User: What surface of the target does this nanobody cover? The target is the toxin HicA from an Actinomycetes bacterium: MKKIEKSLRNLRNNPENAQFAELLAVCVYFFGKPHRHGGSHIVFRTGLLEDPRIVIQARGKSAMGYQVRQLLMLIDKMERDSSHD
The starting nanobody is: QVQLQESGGGLVQAGGSLRLSCAASGSIDSIDAVGWYRQAPGKEREFVAGIPGFRITKYADSVKGRFTISRDNAKNTVYLQMNSLKPEDTAVYYCAVLKSEGVLQALSRLEAYNYWGQGTQVTVSS

Model: It covers a largely hydrophobic patch around the target's Y29, F30, F31 and M78, bordered by K2, E5, E79 and S82. All structures and binding outcomes here are computer predictions, not measurements. Numbering runs sequentially along each chain, with no antibody scheme, and each candidate is compared with its parent, the best design so far.

User: Take D29N/D32N in CDR1. The binder's D29 forms a salt bridge with target K2, while D32 has no steady contact. Would the edits change binding?

Model: No, predicted binding is essentially the same, so the parent stays. N29 loses the target and N32 only grazes target Y29, while binder P52 gains a backbone hydrogen bond there. The salt bridge may be dispensable, or its loss offset.

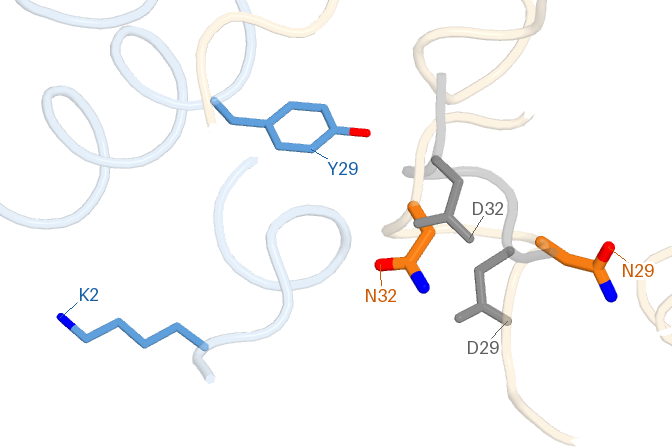
D29N/D32N near target K2 and Y29, with old side chains gray, new ones orange and target residues blue. Dashes in these pictures mark polar contacts in a single prediction; the text goes by what most predictions agree on, which may be fewer bonds.

User: In CDR2, P52 brushes target Y29 and T57 hydrogen-bonds to target S82. Does P52W/T57I hold on more tightly?

Model: Seemingly not; its predicted grip loosens greatly, and no reliable pose emerges. Tryptophan may be too bulky, and isoleucine lacks threonine's hydroxyl, but either edit could be responsible.

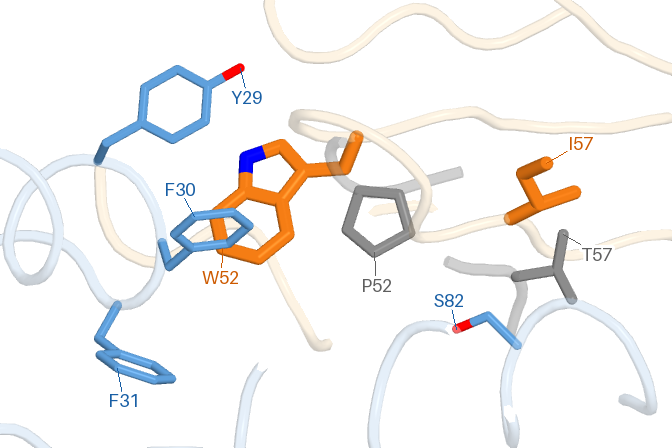
P52W/T57I with target Y29, F30, F31 and S82.

User: Next is F54L/Y59N/G102E. F54 packs against target I4, E5, L8, Y29 and F30, Y59 grazes D85, and G102 pairs its backbone with target V28 and Y29. Is affinity expected to increase?

Model: No, a large decrease is expected, and the binder's placement becomes uncertain. Leucine offers less packing surface, and a side chain at 102 might crowd the backbone pairing.

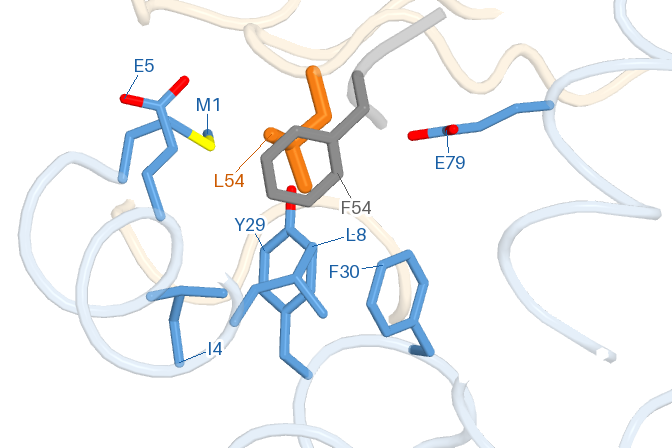
F54L with target I4, E5, L8, Y29 and F30.

User: Would D32S/V103Y bind any differently? D32 makes no lasting contact, while V103 in CDR3 packs on target Y29 and F30 and hydrogen-bonds to their backbone.

Model: Yes, far more weakly in the prediction, with no dependable pose. A tyrosine ring plausibly cannot fit where the backbones run so close, though D32S may contribute.

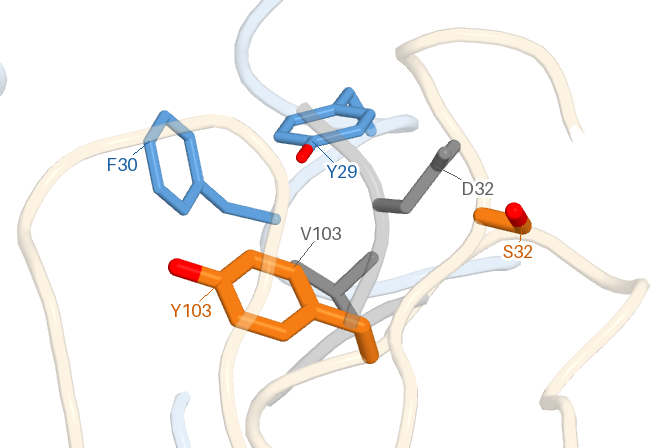
V103Y/D32S beside target Y29 and F30.

User: Does K99L/Q105R grip more tightly? K99 has no steady partner; Q105 rests on target F31 and hydrogen-bonds to the backbone of R45 and T46.

Model: Apparently not; the modelled grip is much looser and the complex is poorly defined. Arginine may fit those hydrogen bonds badly and brings positive charge near target R45, although K99L cannot be excluded.

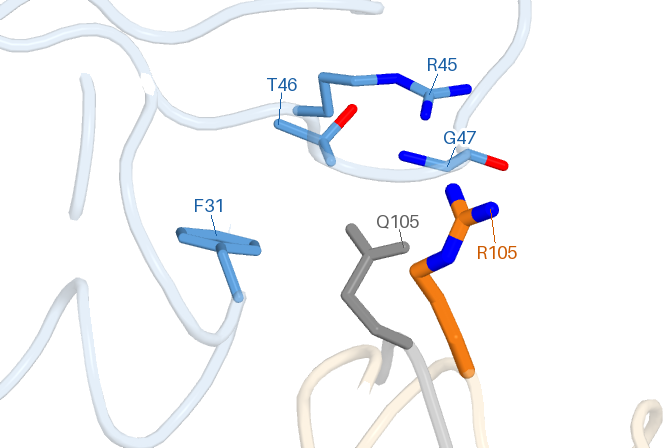
Q105R with target F31, R45, T46 and G47.

User: S100 has no steady contact, while L104 bonds to the backbone of target F30 and packs on F30, F31 and M78. Is S100K/L104M expected to raise affinity?

Model: No, a decrease is expected. M104 keeps the same partners and K100 finds none, so the contacts do not explain the loss.

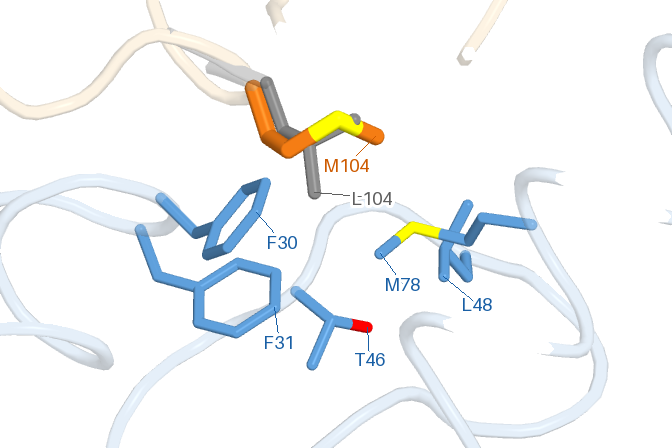
L104M among target F30, F31 and M78.

User: Consider S30R/R55L/L104G. The binder's S30 hydrogen-bonds to target E5, R55 lies against E79, and L104 sits in the hydrophobic patch. Would binding differ?

Model: Yes, it is predicted to be far weaker, with no trustworthy pose. Glycine probably leaves a gap against target F31 and M78, and leucine removes a positive charge beside E79.

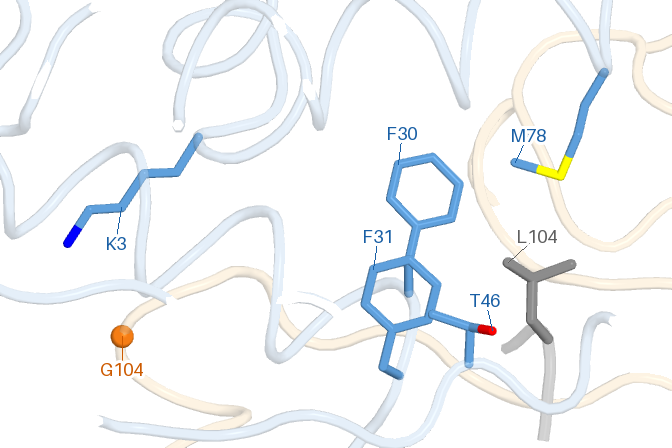
L104G overlaid on the parent's pose, near target F30, F31 and M78.

User: F54Y/R55G/L104P alters the ring near target L8, the arginine on E79 and the leucine bonded to target F30. Does it hold more tightly?

Model: Seemingly not; predicted binding falls sharply and no convincing arrangement appears. Proline has no backbone NH to donate, which could break the pairing with target F30, but the other edits may also hurt.

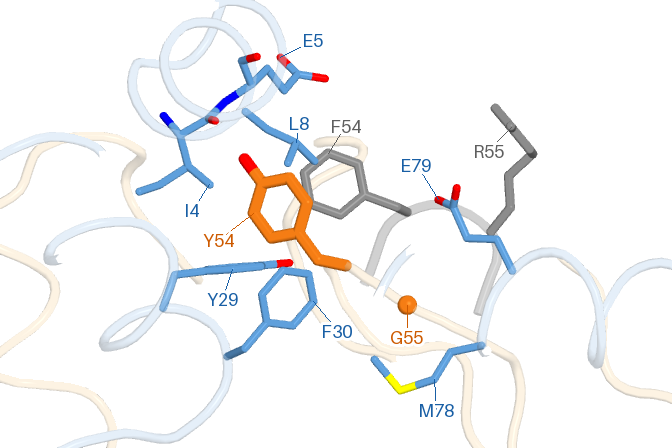
F54Y/R55G overlaid on the parent's pose, near target L8, Y29, F30 and E79.

User: Is F54K/G102K expected to improve affinity? F54 covers hydrophobic target residues, and G102 lies along the backbone of target V28 and Y29.

Model: No, a steep drop is expected, and the pose is unresolved. Lysine would put charge on a nonpolar surface. Both charges have now fared poorly at 102, suggesting limited room, though F54 changes each time too.

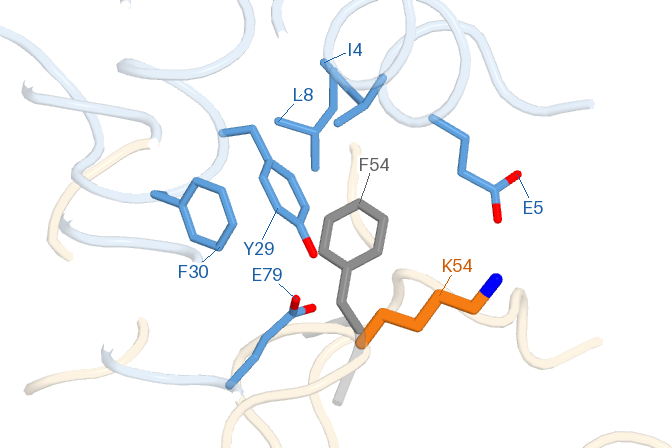
F54K overlaid on the parent's pose, near target I4, L8, Y29 and F30.

User: Would P52I/G53L/E101G change binding? P52 and G53 only skim target Y29, and E101 packs on target V28.

Model: Yes, binding is predicted to be stronger, and this becomes the parent. I52 and L53 both pack on target Y29, while G101 touches only lightly. Binder R55 gains a backbone hydrogen bond to S82, and F54 gives up target I4, L8 and Y29. Nonpolar cover for the tyrosine plausibly helps, though no edit is isolated.

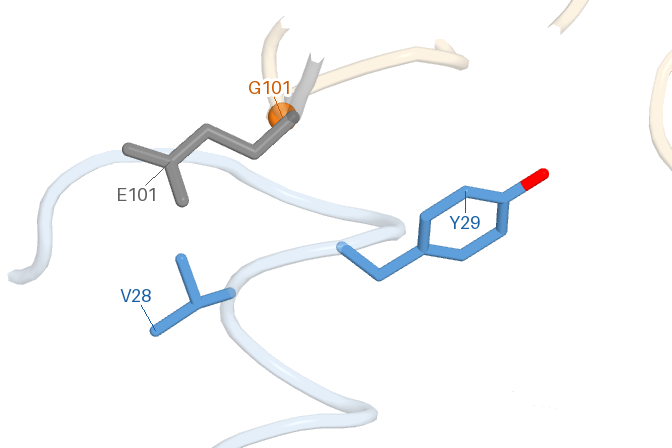
E101G beside target V28 and Y29.

User: Now L53 rests on target Y29, and T57 makes a backbone hydrogen bond to S82. Does L53R/T57S hold more tightly?

Model: It seems not; the computed grip is far looser, without a credible pose. Serine could keep that backbone bond, so the charged arginine on the aromatic patch is the likelier cause.

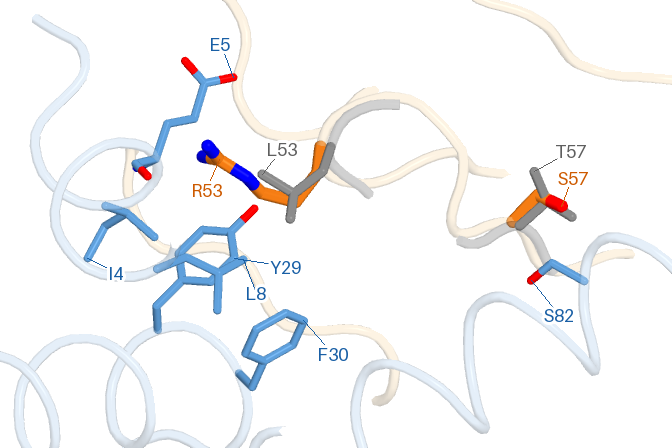
L53R/T57S overlaid on the parent's pose, near target Y29, F30 and S82.

User: Should R55S/I56V/L104I increase affinity? R55 forms a salt bridge with target E79 and a backbone bond to S82, I56 packs on target F30, M78 and E79, and L104 on F30, F31 and M78.

Model: No, a large decrease is expected, and the pose shifts. S55 hydrogen-bonds to E79 but loses the salt bridge and the S82 bond. V56 no longer reaches E79, and I104 stops packing on target F30. A new salt bridge from binder D32 to target K2 apparently cannot compensate.

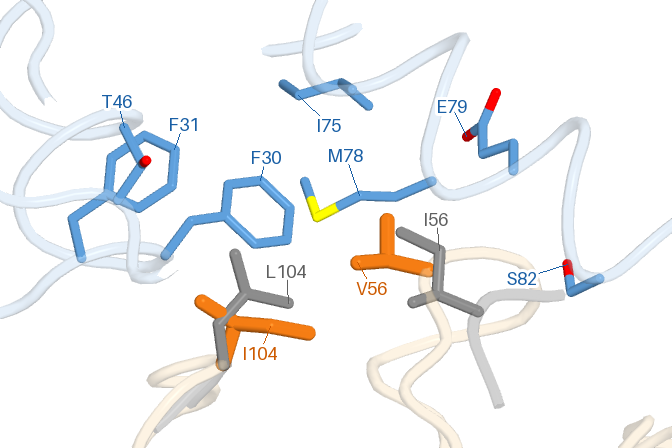
L104I/I56V with target F30, F31, M78 and E79.

User: Neither D32 nor K99 touches the target steadily. Would D32N/K99T make any difference?

Model: Yes, stronger binding is predicted, making this the parent. N32 packs on target Y29 and makes a backbone hydrogen bond there, while T99 stays out of contact. Binder L53 reaches target F30, and framework R71 forms a salt bridge with E5 as binder S30 lets go of it. A neutral residue may settle better against the tyrosine, but D32N brought no gain alongside D29N, so K99T or the reshaped CDR2 may matter.

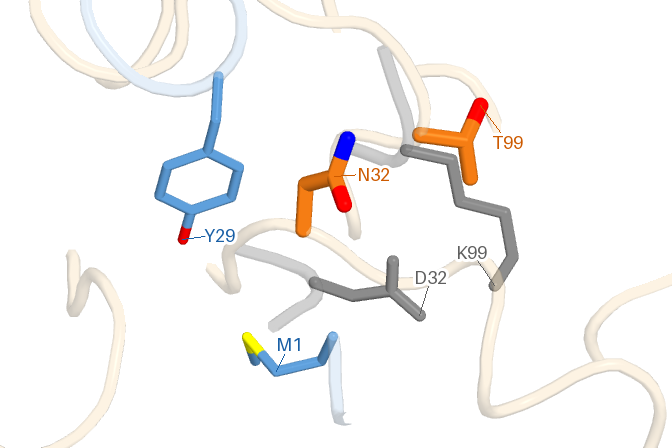
D32N/K99T with target M1 and Y29.

User: Does N32E/L53F tighten the hold? N32 bonds to target Y29, and L53 lies over target Y29 and F30.

Model: Seemingly not; the modelled hold weakens. E32 keeps the same contacts, but F53 trades target F30 for I4 and E5. Binder F54 returns to target I4, L8 and Y29, and R55 loses its S82 bond, suggesting a less favorable seating of CDR2.

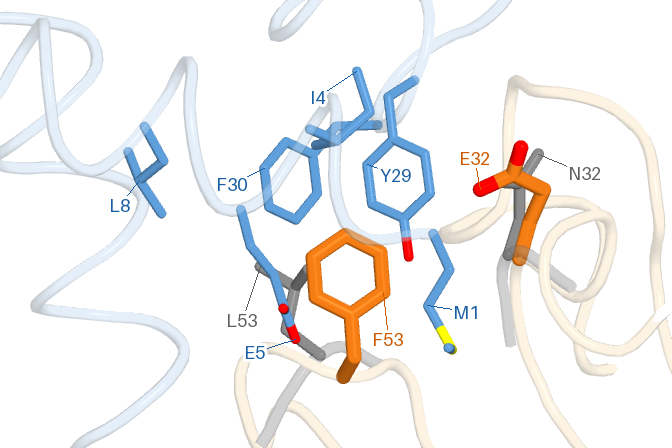
L53F/N32E with target I4, E5, Y29 and F30.

User: I52 packs on target Y29, and L53 on both Y29 and F30. Is I52S/L53M expected to increase affinity?

Model: No, a decrease is expected. S52 hardly reaches the tyrosine, and M53 leaves target F30 for I4 and E5, despite adding a backbone bond to Y29. Again F54 regains its earlier partners and R55 loses S82, so that arrangement appears less favorable.

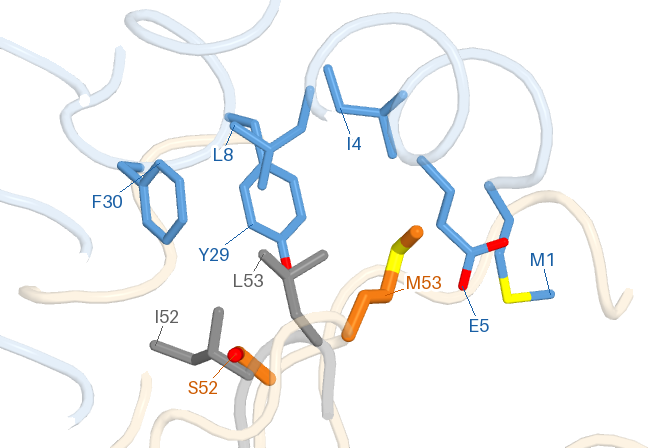
L53M/I52S with target I4, E5, Y29 and F30.

User: Would L98I/L104V bind differently? L98 has no steady contact; L104 bonds to the backbone of target F30 and now packs on F31, L48 and M78.

Model: Yes, more strongly according to the prediction, so both edits are kept. V104 retains those contacts and also packs on target F30, while binder I52 gains target F30 and Q105 gains T46. The shorter side chain may let the loop sit closer, though I98, still out of contact, could help indirectly.

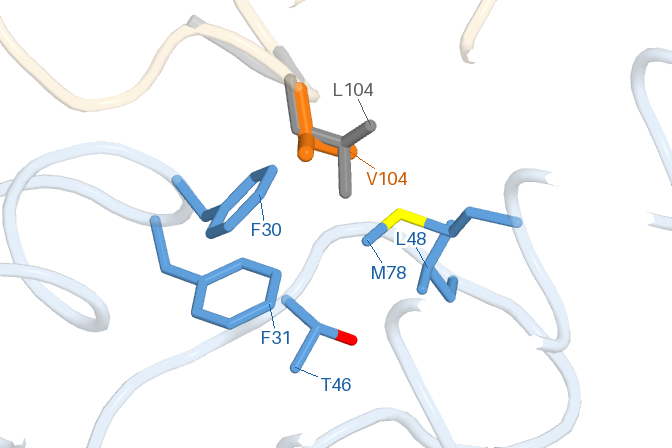
L104V among target F30, F31, L48 and M78.

User: Which design is best overall?

Model: That last candidate, D32N/P52I/G53L/L98I/K99T/E101G/L104V. It has a confidently modelled interface and is predicted to bind far better than the start: QVQLQESGGGLVQAGGSLRLSCAASGSIDSINAVGWYRQAPGKEREFVAGIILFRITKYADSVKGRFTISRDNAKNTVYLQMNSLKPEDTAVYYCAVITSGGVVQALSRLEAYNYWGQGTQVTVSS

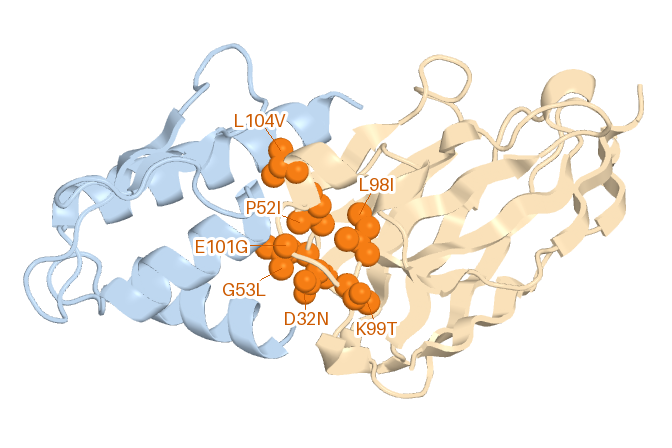
The final complex, with the target pale blue, the binder pale orange and side chains that differ from the start as orange spheres.

User: What does this target want from a binder?

Model: The predictions favor backbone pairing with target V28, Y29 and F30, surrounded by snug nonpolar packing. Binder G102, V103 and V104 supply the pairing, with glycine favored at 102 and compact aliphatic side chains at 103 and 104. I52 and L53 cover target Y29 and F30, I56 covers F30 and M78, and neutral N32 sits against the tyrosine.

Around the rim, they favor arginines at 55 and 71 facing target E79 and E5, T57 bonding to S82, and Q105 bonding to the backbone of R45. F54 is worth retaining, although it ends up touching only target E5.

They disfavor charge at 53, 54, 102 and 105, large rings at 52, 53 and 103, and glycine or proline at 104. Because every candidate combines edits, these preferences for single positions remain inferences.